# Reading a nanobody interface, substitution by substitution

The target is a bacterial secreted protein, or possibly one domain of it: MSTRWRRIGASLAAVGAGLLTAAPGVAAAAPVQPFQIQPAPFGNPNGSFDVPPIRCGFDTGGKTGQVTVTGSRRDRWGCPPFATVQWVNLQTGATGAARLGPGLNGVPPAATLRTGRGQVALVLTTSGIVTPGFATVVVR

The starting binder is a nanobody of 116 residues: QLQLVESGGGLVQAGGSLRLSCTASGSSFLMGWFRQGPGKEREFVAYIYVSTGGTYYADSVKGRFTISRDNAKNTLYLQMNSLKSEDTAVYYCAAVYYDGTPRRVWGKGTRVTVSS

The predicted pose of the binder on its target:
Amino acid sequence: MSTRWRRIGASLAAVGAGLLTAAPGVAAAAPVQPFQIQPAPFGNPNGSFDVPPIRCGFDTGGKTGQVTVTGSRRDRWGCPPFATVQWVNLQTGATGAARLGPGLNGVPPAATLRTGRGQVALVLTTSGIVTPGFATVVVR
Amino acid sequence: QLQLVESGGGLVQAGGSLRLSCTASGSSFLMGWFRQGPGKEREFVAYIYVSTGGTYYADSVKGRFTISRDNAKNTLYLQMNSLKSEDTAVYYCAAVYYDGTPRRVWGKGTRVTVSS
């Protein structure tokens, strides 16, 4: 269903908290969906005393055949800068990899993957003692 | 290499139920089902994350199919209820494991025929 708009999850959160209503032509864009298994510092999905939890996600609201990996917290933060995401398209067998950006100048870390349409598995790794994150997503 | 063996396919009347099984020879982080109907491309049905039990379903099967896993037997199940003629397909067990690269594997498939 191609009725989703390009407005980001922060706009959706604001709609849910206030008087904000959207007319039928301006409905909010789909929010970033969290990874089903987050990368876990020292194997701890909720983080530890000195290491905050990692919260990565994905967004399929862009171009067809693409998925964007970024943070699943407010304004797309929470995923580590320079993390590596690897993917496999379960329909076609195609694979690939990309590195998330540096998270500088108010731009959260992100990478856009040209996976093609289909069921895609994602594996996200980062530096340090961090177990990998895993996600599966349908890319339209 | 991880091996997957499906079973439980067969002939069933519309409205009926069938349970598919898939036994894995080793570990994976994701297991699921795909299907290929006559003259069609292989399509996604459902998946389950091995460590958390989290599930996801194709819209065409939501509410009718249930994916589950028996951790002790390393066996994946697909309970198919309220079967329709359009569910006729070869059903493939799939898994993704990670050895530094995500790798997809398929089973041989098990045939499901839904008769009117």

Residues are numbered sequentially along each chain, not by an antibody scheme. The site spans target strands carrying Gln86, Val88, Gln119, Ala121, Val123, Phe134 and Thr136, bordered by loop residues such as Gln36, Ile37 and Leu90. The nanobody meets it with its three binding loops (CDR1, CDR2 and CDR3) and part of its framework.

All structures and binding effects here come from computation, not measurement. Each design is built on and compared with the current lead, initially the starting binder.

## 1. T101R

The binder's Thr101, in CDR3, only grazes target Gln86. Would T101R make this a poorer binder?

Prediction: Yes, a poorer one. The model cannot place the variant reliably, so no contacts explain the decline. Thr101 stays.

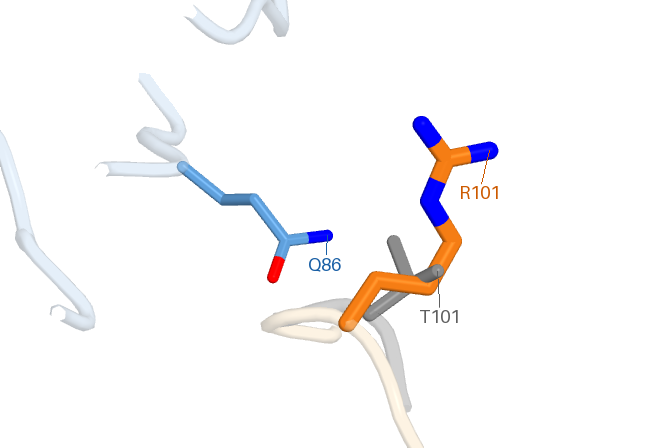
T101R beside target Gln86, with the old side chain in gray, the new one in orange and the target in blue. Only one of the repeated predictions is pictured each time, with dashes for its possible hydrogen bonds; only those that persist from model to model count as bonds in the text.

## 2. V96I

Val96 in CDR3 rests against target Leu90 and Ala121. What does V96I do to affinity?

Prediction: It lowers it. No trustworthy bound arrangement emerges. Isoleucine adds just one carbon, so space here may be tight. Val96 stays.

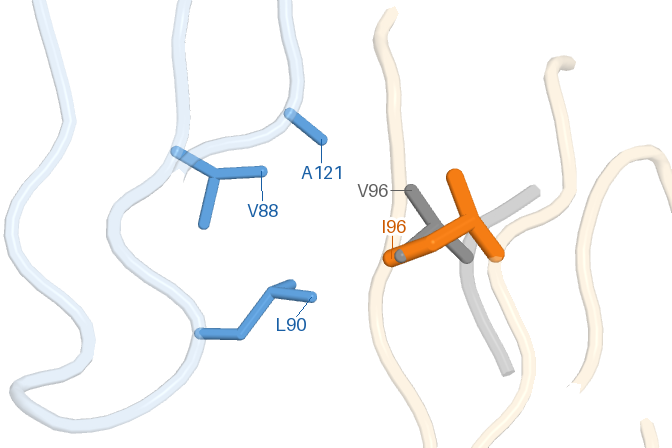
V96I with target Val88, Leu90 and Ala121.

## 3. R104N

Arg104, late in CDR3, lies against target Leu90 and hydrogen-bonds to its backbone. Is binding enhanced by R104N?

Prediction: No, it is diminished. The pose is uncertain, but short, polar asparagine may be a poor replacement for arginine's hydrocarbon stem against a leucine. The current lead is unchanged.

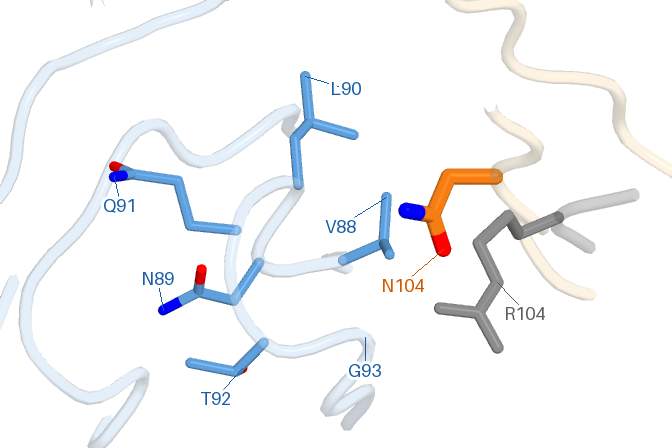
R104N beside the target stretch from Val88 to Gly93.

## 4. P102I

Pro102 in CDR3 touches target Gln86, Val88 and Val123. Should we expect P102I to boost binding?

Prediction: Yes, a boost is likely. Ile102 keeps those partners, reaches target Trp87, Ala121 and Leu122, and makes a backbone hydrogen bond to Gln86. The binder's Tyr98 loses its own bond to Gln86.

Unlike proline, isoleucine has a backbone NH to donate, and its branched side chain can cover more of the nonpolar strand surface. Either could explain the gain. This design becomes the current lead.

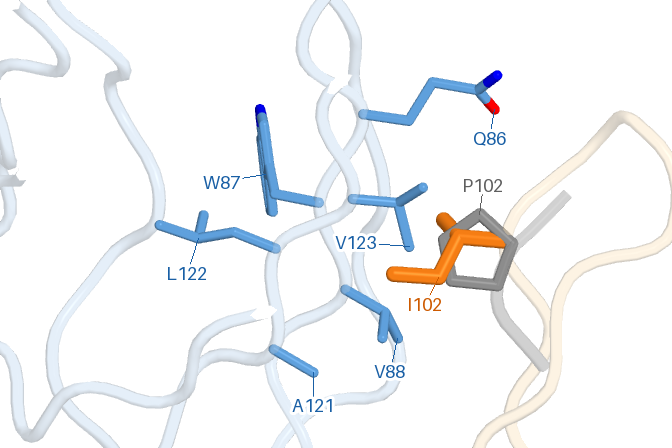
P102I among target Gln86, Trp87, Val88, Ala121, Leu122 and Val123.

## 5. T101R beside Ile102

With Ile102 next door, the binder's Thr101 still only brushes target Gln86. What would happen to binding if T101R were introduced now?

Prediction: It would probably weaken. Arg101 hardly engages Gln86 either. Elsewhere, binder Arg104 gains contact with target Val88, and binder Tyr49 stops packing against target Thr136. These shifts give no clear cause, and the substitution is dropped.

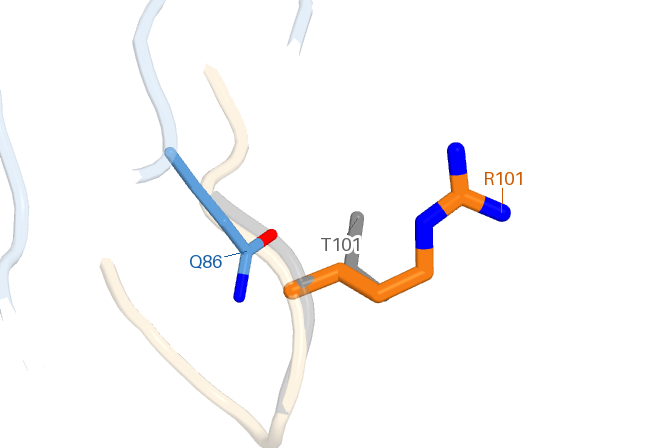
T101R in the Ile102 background, with target Gln86.

## 6. L30F

Leu30 in CDR1 sits against target Thr136. Does binding rise after L30F?

Prediction: No, it falls sharply. The modelled complex is unreliable, though a rigid aromatic ring may simply be too bulky for the space leucine occupies. Leu30 stays.

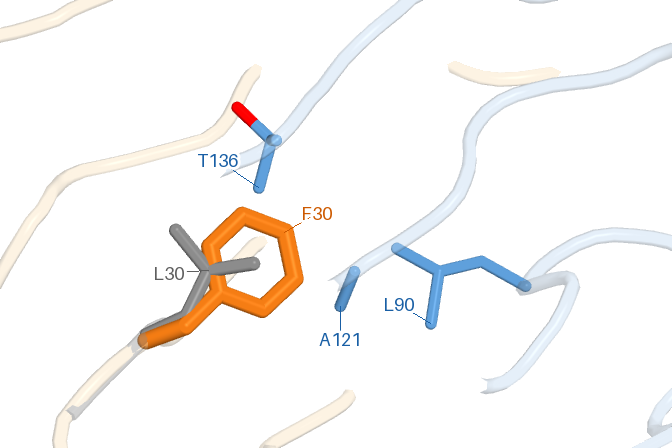
L30F laid onto the earlier design's pose, with target Leu90, Ala121 and Thr136.

## 7. Y98A

Tyr98 in CDR3 lies across target Val123, Thr125 and Pro132. Suppose Y98A were present: would the nanobody bind less well?

Prediction: No, about as well as before. Ala98 keeps only Val123, and binder Ile102 lets go of target Ala121 and Leu122. Binder Tyr47 loses a hydrogen bond to target Thr136 but meets Leu90, while binder Tyr49 and Thr52 pick up target Ile37.

The gains may offset the losses. The current lead keeps Tyr98.

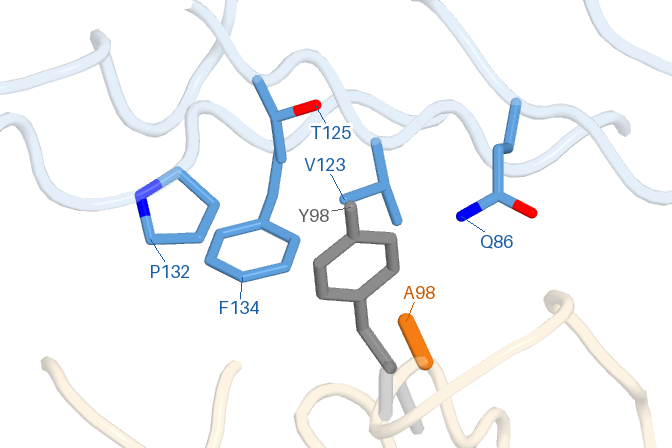
Y98A with target Gln86, Val123, Thr125, Pro132 and Phe134.

## 8. V96I/G100K

In CDR3, Val96 contacts target Leu90 and Ala121, while Gly100 hydrogen-bonds through its backbone to target Gln86. What does V96I/G100K do to affinity?

Prediction: It lowers it greatly. The model finds no convincing pose. V96I was unfavorable alone in the starting binder, and lysine may strain a loop shape that glycine allows, but this pair cannot apportion the blame. Neither is kept.

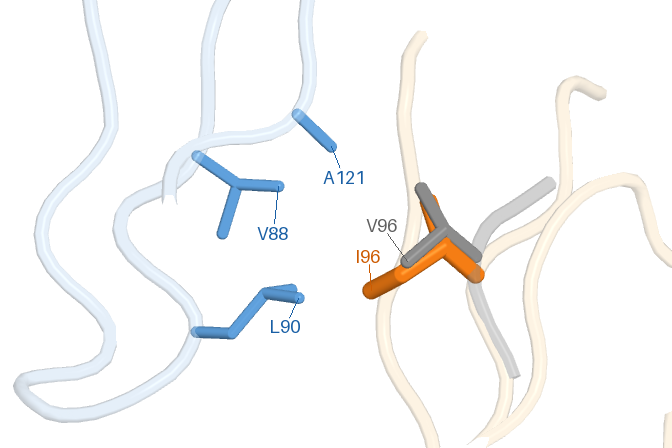
The V96I half of the pair, with target Val88, Leu90 and Ala121.

## 9. Y98L

The binder's Tyr98 still spans target Val123, Thr125 and Pro132. Does Y98L enhance binding?

Prediction: No, it diminishes it. Leu98 holds only Val123, and binder Ile102 loses target Ala121 and Leu122. Binder Thr52 and Val96 gain target Ile37 and Val88, respectively.

Alanine had similar losses without a predicted penalty, so these contacts do not explain the difference. Tyr98 stays.

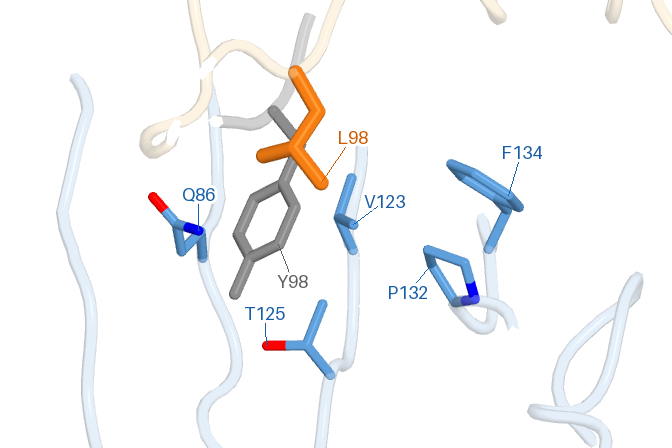
Y98L with target Gln86, Val123, Thr125, Pro132 and Phe134.

## 10. S51L

Ser51 in CDR2 just skims target Ile37. Should we expect a boost from S51L?

Prediction: No, expect a decline. Leu51 engages Ile37 no more than serine does, so it may add a greasy side chain with little to bury it against. Ser51 stays.

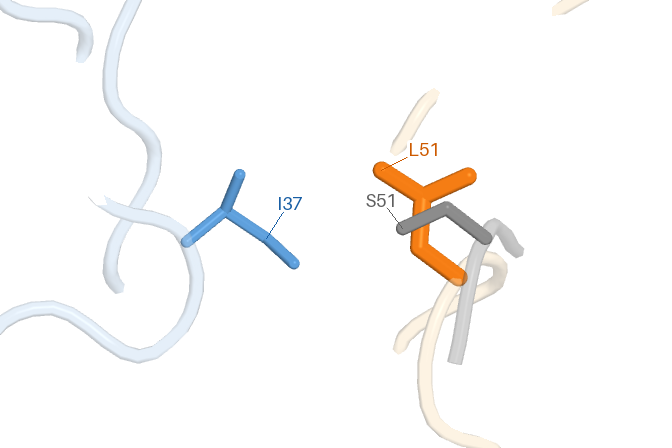
S51L beside target Ile37.

## 11. G100Y

The binder's Gly100 makes its backbone hydrogen bond to target Gln86. Suppose G100Y were introduced: what would happen to binding?

Prediction: It would probably weaken. The variant has no dependable pose. Glycine can adopt backbone angles that other residues resist, which could account for both this result and the design containing G100K. Gly100 stays.

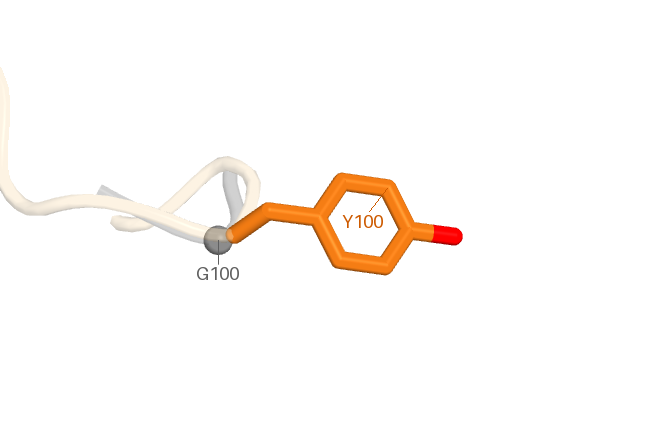
G100Y, with no target residue close enough to be drawn.

## 12. Y98N

The binder's Tyr98 meets a largely nonpolar patch formed by target Val123, Thr125 and Pro132. Does binding rise with Y98N?

Prediction: No, it falls steeply. The binder cannot be placed with confidence. A polar amide may be costly beside Val123, which tyrosine, alanine and leucine all touch, although leucine's decline shows that polarity is not the whole story. Tyr98 stays.

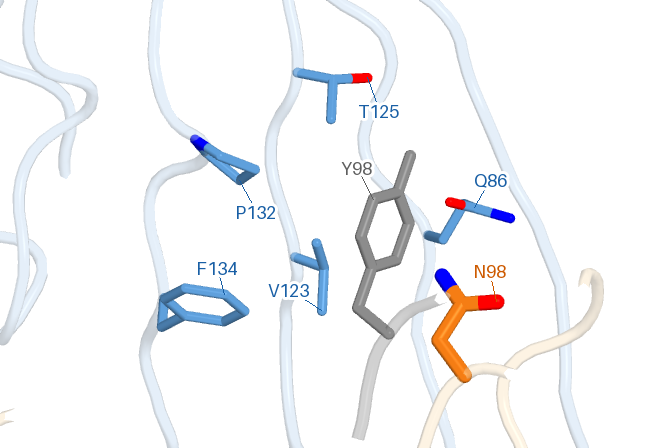
Y98N with target Gln86, Val123, Thr125, Pro132 and Phe134.

## 13. Y56L

Tyr56, at the far edge of CDR2, leans on target Val138. Would Y56L leave us with a poorer binder?

Prediction: No, one about as good as before. Leu56 makes no lasting target contact, which suggests that the Val138 contact contributes little. The current lead keeps Tyr56.

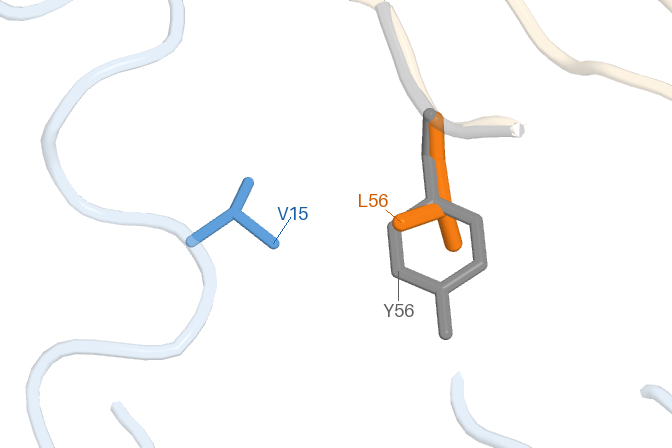
Y56L with target Val15, the old binder laid onto the new pose.

## 14. R104L

The binder's Arg104 both touches target Leu90 and hydrogen-bonds to its backbone. What does R104L do to affinity?

Prediction: It raises it. Leu104 gives up the hydrogen bond and nestles against target Val88 and Leu90. Binder Thr52 gains target Ile37, while binder Phe34 and Tyr49 lose their packing against target Gln91 and Thr136, respectively.

Taken with the decline for asparagine, this suggests that nonpolar coverage matters more here than hydrogen bonding. R104L joins P102I in the current lead.

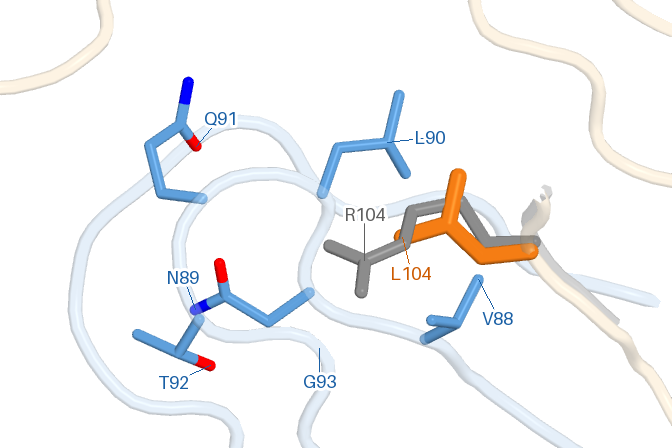
R104L beside the target stretch from Val88 to Gly93.

## 15. Y49L/T55A

In the CDR2 region, Tyr49 hydrogen-bonds to target Gln36 and Thr136, including the latter's backbone, and rests on Gln36 and Ile37. Binder Thr55 has no consistent target contact. Is binding enhanced by Y49L/T55A?

Prediction: Yes, it is enhanced. Leu49 drops the hydrogen bonds and sits against target Gln36 and Phe134, while Ala55 remains unengaged. Binder Leu30 and Val96 also reach Phe134, binder Tyr47 gains a hydrogen bond to target Gln119, and binder Thr52 leaves target Ile37.

A hydrophobic cluster around Phe134 is a plausible cause, but neither substitution appears alone, so neither can take the credit. Both enter the current lead.

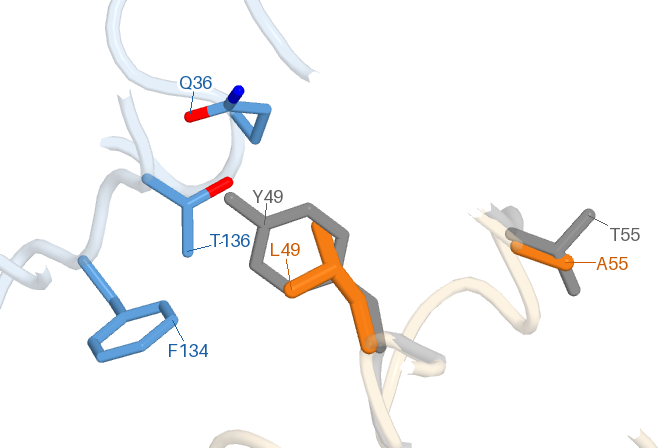
Y49L/T55A with target Gln36, Phe134 and Thr136, the old binder laid onto the new pose.

## 16. S51F

The binder's Ser51 still makes only glancing contact with target Ile37. Should we expect S51F to boost binding?

Prediction: No, expect little change. Phe51 does settle against Ile37, perhaps just enough to offset the cost of a large nonpolar group, which leucine may not have managed. Ser51 stays.

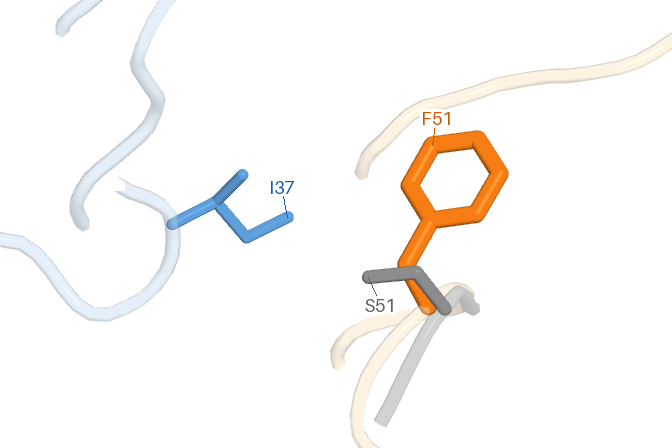
S51F beside target Ile37.

## What this target wants

The best design overall is design 15, carrying Y49L/T55A/P102I/R104L: QLQLVESGGGLVQAGGSLRLSCTASGSSFLMGWFRQGPGKEREFVAYILVSTGGAYYADSVKGRFTISRDNAKNTLYLQMNSLKSEDTAVYYCAAVYYDGTIRLVWGKGTRVTVSS

It is predicted to bind far better than the starting nanobody, and its interface is modelled with confidence.

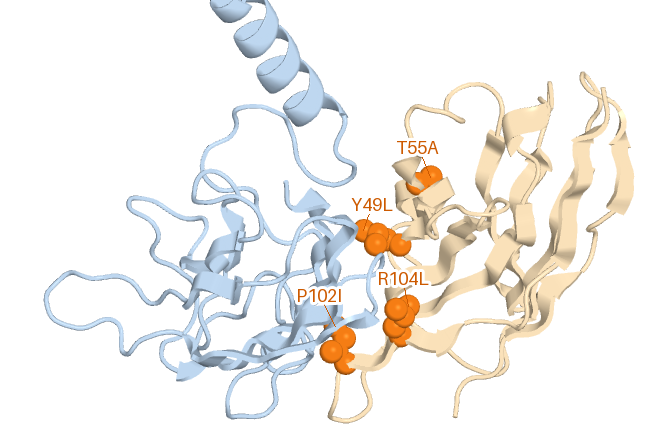
The final complex, with the target in pale blue, the binder in pale orange and the side chains changed by Y49L/T55A/P102I/R104L as orange spheres.

The predictions favor well-fitted aliphatic side chains on the target's nonpolar face. In CDR3, Ile102 covers the target strands around Val88 and Val123, and Leu104 covers Val88 and Leu90. Binder Phe29, Leu30, Leu49 and Val96 gather around target Phe134, though Leu49 is supported only together with Ala55. The modelled polar anchors run from the backbones of binder Gly100 and Ile102 to target Gln86, and from binder Tyr47 to target Gln119 and Thr136.

Extra bulk is not a general remedy. On the binder, the predictions favor leucine over phenylalanine at 30, valine over isoleucine at 96, and glycine at 100. They disfavor arginine at 101 and asparagine at 104. Position 98 accepts tyrosine or alanine, but fares worse with leucine and much worse with asparagine. At the rim, larger nonpolar residues at 51 bring no predicted gain, and position 56 does about equally well with tyrosine or leucine.